# Fitting a nanobody to an acetyltransferase surface

How does a binder grip a surface where oily side chains lie among charged ones? Covering the oily groups is favorable, but stripping water from a charge is costly unless a partner takes its place. Our target, ribosomal-protein-alanine N-acetyltransferase from an Acidobacteriota bacterium, poses this problem.

Target sequence: MRPATRADIPAMVALAKSSATAPQWSAAQYEQMLALPKQEECPGAAGGTPTSRSRHERGPGRFTRVAMVIEEGSVLQGFAVAREIDHEWELENIAVASSARRRGLGTHLLGEFLDFARRQGAKSVYLEVRESNRAARSLYVKCAFIESGHRKSYYSDPVEDAVLYRLDFP

Starting nanobody: QVQLQESGGGLVQPGGSLRLSCIASGRTDDISILGWFRQVPGKERTFVSGIFFVIDLTYYVNSVKGRFTISRDRAKNTVYLQMNSLKPEDTAVYYCAARILGETPFYWGQGTQVTVSS

Predicted starting complex, target first:
Amino acid sequence: MRPATRADIPAMVALAKSSATAPQWSAAQYEQMLALPKQEECPGAAGGTPTSRSRHERGPGRFTRVAMVIEEGSVLQGFAVAREIDHEWELENIAVASSARRRGLGTHLLGEFLDFARRQGAKSVYLEVRESNRAARSLYVKCAFIESGHRKSYYSDPVEDAVLYRLDFP
Amino acid sequence: QVQLQESGGGLVQPGGSLRLSCIASGRTDDISILGWFRQVPGKERTFVSGIFFVIDLTYYVNSVKGRFTISRDRAKNTVYLQMNSLKPEDTAVYYCAARILGETPFYWGQGTQVTVSS
């Protein structure tokens, strides 16, 4: 697993499109996230002002973003995007190629991400997922996430509820 | 139900070593976390070391890092805590603890006493 670069963005967009349930971020949104030095706003899944990766220096509303990729050969097989505020990490996007998922690469990517977050001082990791995404929900439960809530009509295209999951590091 | 049985506690001199074992039975295929906590009389149980089973992630509280090693034997449904360079402040009752997939509470063993003194 390695940090994502601007060169990875076309493959990240394509991989997300092949997933019916993944957030569909534009290339421009990925570019803004990867260009963000320190962060300065909390736009959720939608775009925001570009900043480079950085740690929060002051109170709420500021965050650090990271993006990581897994490759086989020169072919991107998965990626994760997360943000951090005061030792609380949100996994904003995760996608894995369907053939790689069958080989367990989804568990591997999530495990590498959780280890990275823990080494960065994470106290918790949380995420939202489409209610119908049974494969992702099963993966999160296997990795010790606990269902922590529910949001009505959170997603669009199509409209769907979100299930919230949380992992607290002991 | 998950049942946990600890063993391997005892009396040891400072600088000595002990190896704790915890055998899990019942619902063992559903275990997501297995590890060790310890309790000094009059204080709350505190985390020592654990394994996230599916992602094979091990971790330790800072006070035992480099001295304690957690490991498992999948075939025997057993987790071990190798405790080296023991100090008097490691004296406590050590509890095996397990969390089941999709559940929040830990299941607890009965505890095993570790005493480090000359």

Every structure here is computed, and every statement about binding is drawn from those models rather than from experiment. Numbering runs sequentially along each chain, without an antibody scheme. Each design is compared with its parent, the best design so far.

## L57F

What happens if Leu57, in the binder's CDR2 loop, becomes phenylalanine?

Result: Predicted binding is weaker. Neither this design nor the starting nanobody can be placed reliably on the target, so contacts cannot explain the difference. Leu57 stays.

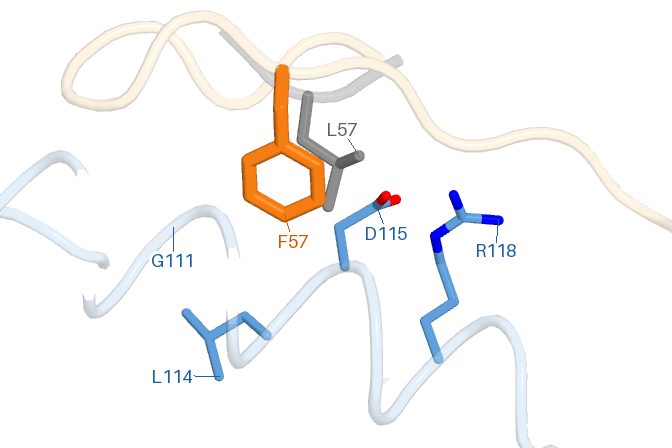
L57F near target Leu114, Asp115 and Arg118, with the old side chain gray, the new one orange and target residues blue. Each close-up shows one of several predicted models, with close polar atoms joined by dashes; some don't hold up in repeat predictions, and the text doesn't count them.

## G102R

What does arginine do in place of Gly102 in the binder's CDR3?

Result: It strengthens predicted binding and is carried forward. A credible pose emerges, with Arg102 against target Val141. Arginine's hydrocarbon stem may supply packing that glycine cannot, or the swap may make the loop less floppy.

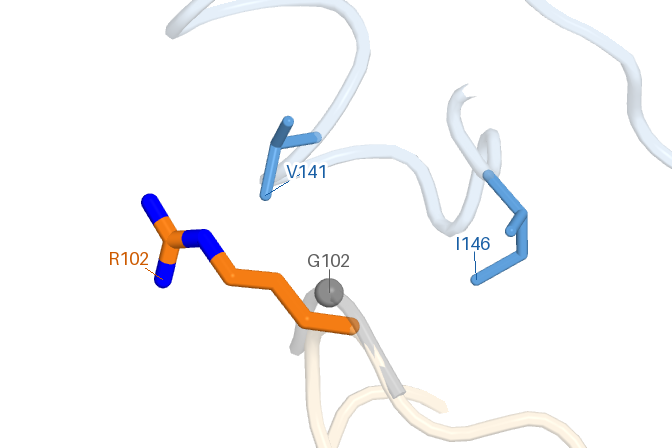
G102R beside target Val141 and Ile146.

## I33Q

How does polar glutamine compare with Ile33 in the binder's CDR1?

Result: Predicted binding is stronger, and this design becomes the parent. Ile33 rests on target Ala144, whereas Gln33 only grazes it. A polar group may sit more comfortably here, but the lighter contact does not itself explain the gain.

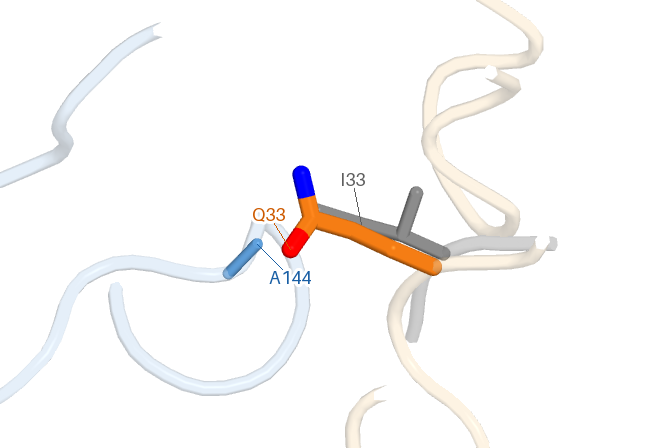
I33Q beside target Ala144.

## T58Q and E103V

Suppose the binder's Thr58 in CDR2 becomes glutamine while Glu103 in CDR3 becomes valine?

Result: Predicted binding is much weaker, and the parent stands. Thr58 only brushes target Arg118, as Glu103 does target Ile146, yet the new design has no reliable pose. Loop shape may be disturbed, though neither swap can be singled out.

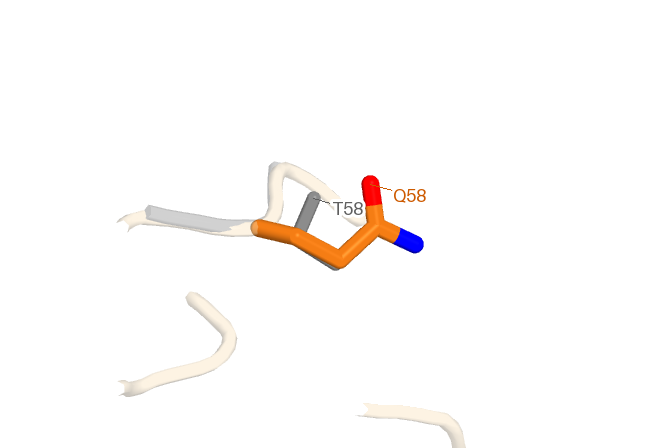
T58Q laid onto the parent's pose, with no target residue close enough to draw.

## I55V

What follows from trimming one carbon off the binder's Ile55 in CDR2?

Result: Stronger predicted binding follows, so Val55 is kept. Isoleucine contacts target Gly111, Leu114 and Cys143, and valine in this model retains Gly111 and Cys143. The shorter nonpolar branch may fit more easily against these helical residues.

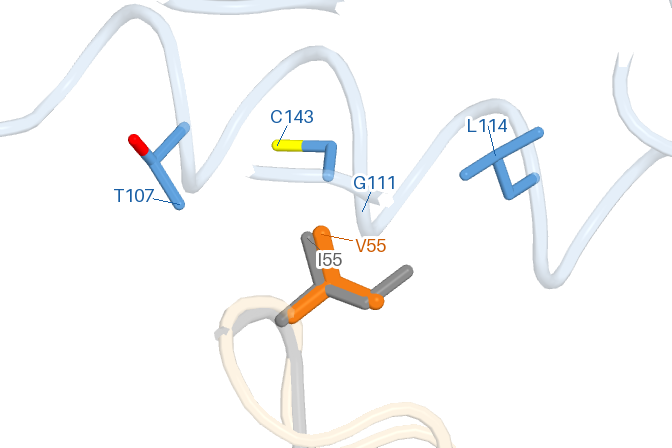
I55V among target Thr107, Gly111, Leu114 and Cys143.

## V54F

And if the neighboring binder residue, Val54, becomes phenylalanine?

Result: Predicted binding weakens sharply, so valine stays. Val54 nestles against target Lys142 and Cys143, while the phenylalanine design cannot be placed with confidence. The ring is plausibly too bulky for this spot.

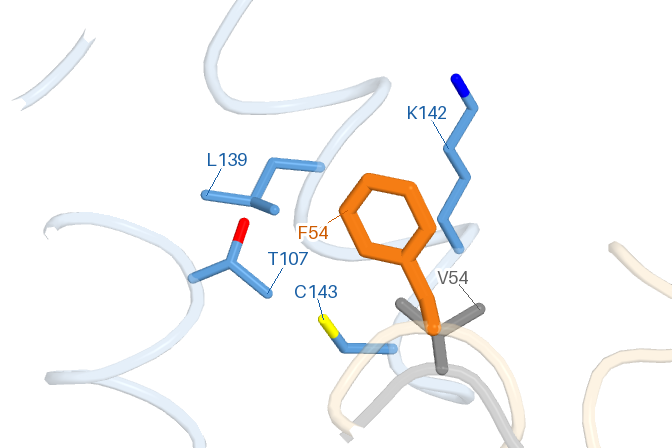
V54F near target Thr107, Leu139, Lys142 and Cys143.

## F52L

How does leucine fare in place of Phe52 in the binder's CDR2?

Result: Binding is predicted to be weaker, and Phe52 remains. Its ring lies against target Ala144, Leu167 and Phe169, whereas leucine merely skims Cys143, Ala144 and Leu167. In this parent, the looser packing seems to outweigh relief of a close approach between two positive charges, binder Lys65 and target Arg118.

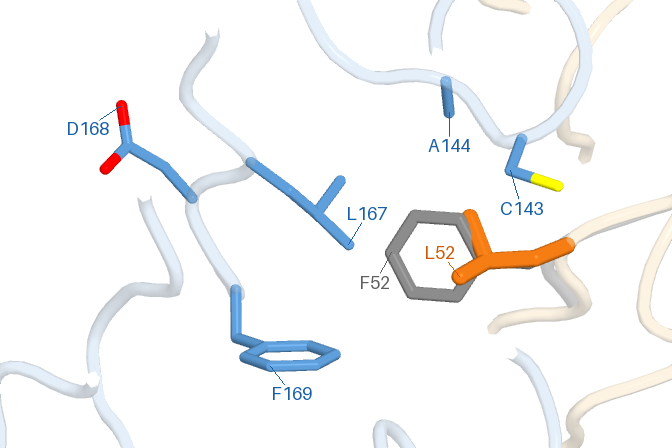
F52L near target Cys143, Ala144, Leu167 and Phe169.

## L101E

What does a negative charge do at the binder's Leu101 in CDR3?

Result: Predicted binding is far weaker, and the swap is dropped. Leucine leans on target Val141 and Lys142; with glutamate, no dependable pose remains. Although glutamate could in principle pair with lysine, this patch appears to favor nonpolar contact with the valine and the lysine's stem.

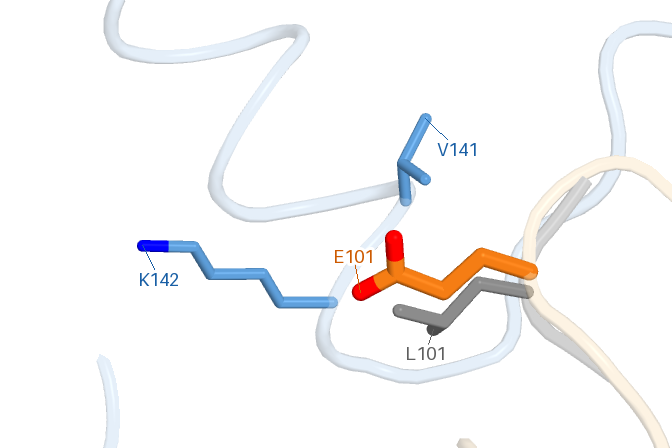
L101E beside target Val141 and Lys142.

## D56N and T104R

What if the binder's Asp56 in CDR2 becomes asparagine and Thr104 in CDR3 becomes arginine?

Result: The pair gives stronger predicted binding, and both are kept. Position 56 has no consistent target contact before or after. Arg104 settles against target Ile146, which threonine only grazes, and binder Phe37 and Phe106 gain contact with target Pro170. The broader packing may help, but the credit cannot be divided.

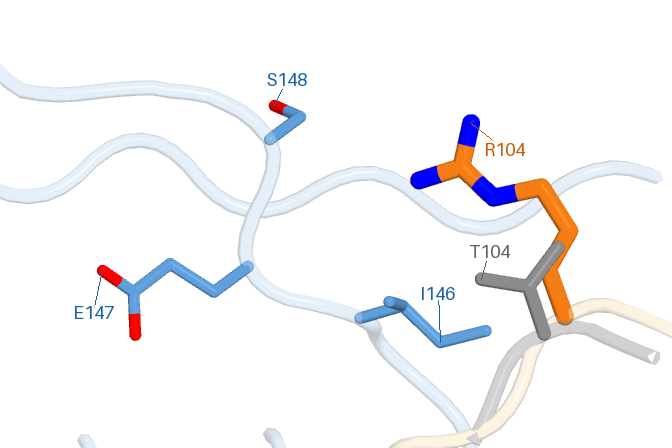
T104R beside target Ile146, Glu147 and Ser148.

## V54I and L101G

How does the binder respond to isoleucine at Val54 together with glycine at Leu101?

Result: Predicted binding is much weaker, and neither swap survives. In the parent, both residues touch target Lys142, and Leu101 also covers Val141; the new pose is uncertain. Crowding at 54, the missing side chain at 101, or both could be responsible.

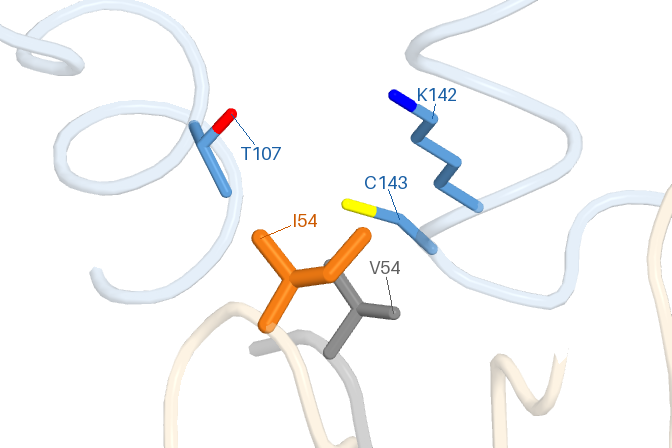
V54I near target Thr107, Lys142 and Cys143.

## L34S and I100L

What comes of serine at the binder's Leu34 in CDR1, with leucine at Ile100 in CDR3?

Result: Predicted binding grows stronger, making this the new parent. Neither position holds a steady target contact in either design, so the contacts offer no explanation. An indirect effect on loop shape is possible.

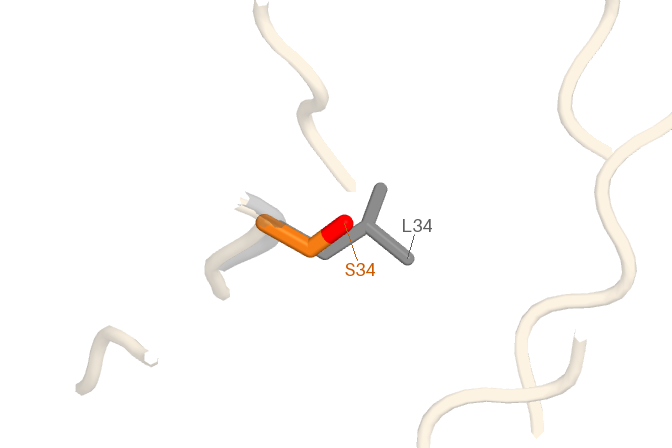
L34S, with no target residue near enough to show.

## Y59V and F106R

Suppose the binder trades two aromatics, Tyr59 in CDR2 for valine and Phe106 in CDR3 for arginine?

Result: Predicted binding is about the same, and the parent is retained. Tyr59 spans target Arg118, Phe169 and Pro170, while valine reaches only Arg118. Either residue at 106 just brushes target Pro170. Binder Phe52 gains contact with that proline, perhaps compensating for the lost tyrosine.

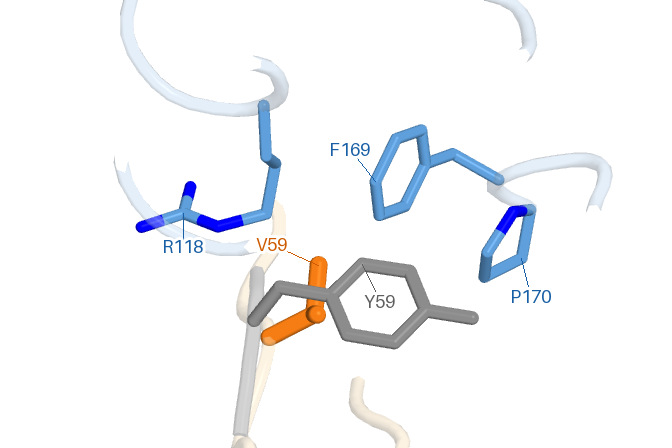
Y59V beside target Arg118, Phe169 and Pro170.

## R99V and R102I

What happens when the binder's CDR3 takes valine for Arg99 and isoleucine for Arg102?

Result: Far weaker binding is predicted, so both arginines stay. In the parent, Arg102 meets target Val141 and Arg99 has no regular target partner; without them, the pose becomes unreliable. Branched isoleucine may not suit the loop at 102, but the swap at 99 could matter as much.

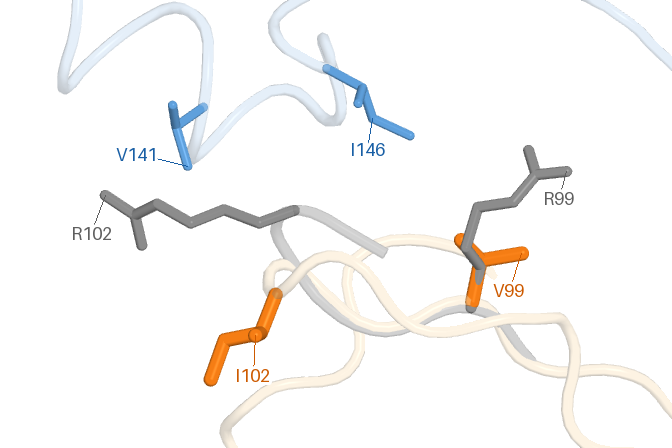
R102I and R99V laid onto the parent's pose, near target Val141 and Ile146.

## V55Q

How does glutamine compare with the binder's Val55?

Result: Predicted binding is weaker, and valine remains. In this parent, Val55 touches target Gly111, Leu114 and Cys143. Glutamine adds a hydrogen bond to the Cys143 backbone but loses Leu114, and a salt bridge between binder Arg104 and target Asp168 disappears. The new bond apparently cannot repay those losses and the cost of dehydrating an amide.

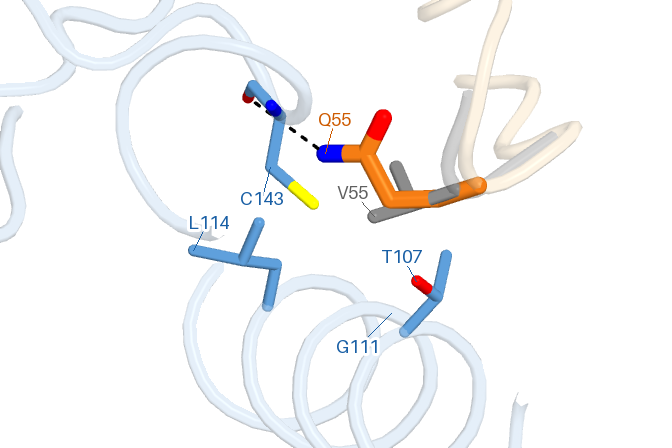
V55Q among target Thr107, Gly111, Leu114 and Cys143.

## Y59F

What is the effect of removing the hydroxyl from the binder's Tyr59?

Result: It weakens predicted binding, so tyrosine stays. Both rings contact target Arg118, Phe169 and Pro170. Elsewhere, binder Thr58 gains a backbone hydrogen bond to target Arg118, but binder Leu101 leaves target Lys142 and binder Arg104 loses its bridge to target Asp168. These shifts may matter more than the hydroxyl itself, since valine here is tolerated alongside F106R.

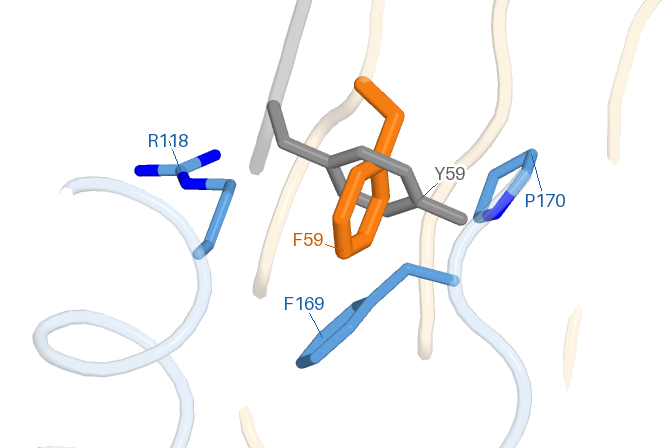
Y59F beside target Arg118, Phe169 and Pro170.

## F52L on the current parent

What does leucine do at the binder's Phe52 now that the parent has changed?

Result: Predicted binding is essentially unchanged, and Phe52 is kept. The ring's packing on target Ala144, Leu167 and Phe169 gives way to glancing contacts with those residues and Leu114. This time binder Leu57 picks up target Phe169, which may offset the loss.

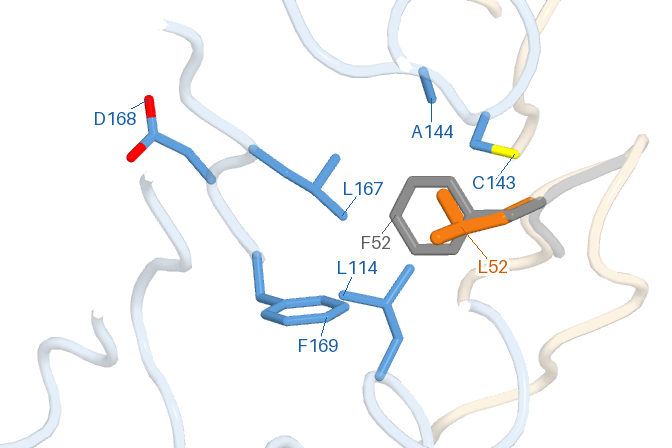
F52L near target Leu114, Ala144, Leu167 and Phe169.

## L57F on the current parent

And how does phenylalanine fare at the binder's Leu57 in this setting?

Result: Predicted binding comes out weaker, leaving leucine in place. Leu57 lies against target Leu114 and Asp115; phenylalanine keeps both and adds Arg118 and Phe169. The contacts do not explain the loss, and touching more residues need not mean fitting better.

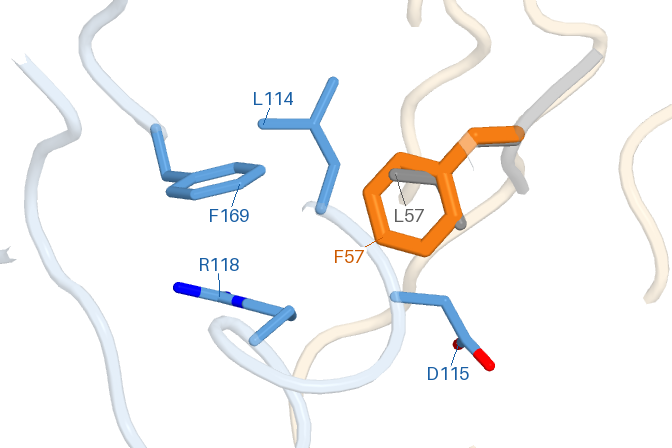
L57F among target Leu114, Asp115, Arg118 and Phe169.

## Q33E and V54L

What if the binder's Gln33 becomes glutamate and Val54 becomes leucine?

Result: Predicted binding is much weaker, and the parent stands. Gln33 grazes target Ala144 and Val54 sits against target Lys142 and Cys143, but the new design has no trustworthy pose. Crowding at 54 would fit the other enlargements there, although the added charge could contribute.

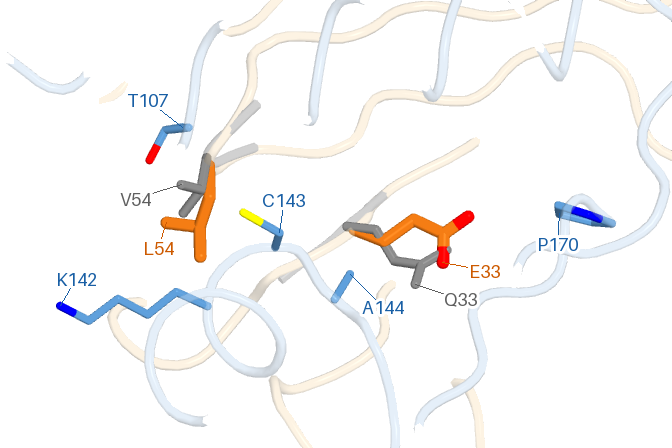
V54L and Q33E laid onto the parent's pose, near target Lys142, Cys143 and Ala144.

## The resulting nanobody

The best design carries I33Q, L34S, I55V, D56N, I100L, G102R and T104R. Its predicted binding is far stronger than the starting nanobody's, and its interface is modelled with confidence.

Final sequence: QVQLQESGGGLVQPGGSLRLSCIASGRTDDISQSGWFRQVPGKERTFVSGIFFVVNLTYYVNSVKGRFTISRDRAKNTVYLQMNSLKPEDTAVYYCAARLLRERPFYWGQGTQVTVSS

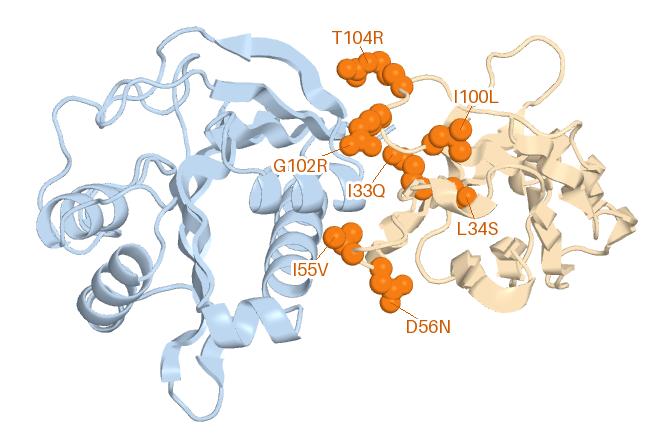
The final complex, with the target pale blue, the binder pale orange and side chains that differ from the start as orange spheres.

So what does this target want? Against its helices, the predictions favor modestly sized nonpolar binder side chains: Val54 on target Lys142 and Cys143, Val55 on Gly111, Leu114 and Cys143, Leu57 on Leu114 and Asp115, and Leu101 on Val141 and Lys142.

Beside these, binder aromatics cover a target strand and loops. Phe52 meets target Ala144, Leu167 and Phe169, Tyr59 reaches from target Arg118 to Pro170, and framework Phe37 and Phe47 also rest on that proline. Smaller residues at 52 or 59 seem tolerable when another binder residue takes up some of the packing.

In CDR3, the predictions favor Arg102 against target Val141. Arg104, which arrives together with Asn56, pairs with target Asp168. At binder position 33, glutamine is preferred to isoleucine.

The models argue against extra bulk at binder positions 54, 55 and 57, phenylalanine at 59 and a negative charge at 101. Here an added contact or hydrogen bond does not guarantee stronger predicted binding, so check what the rest of the interface gives up for it.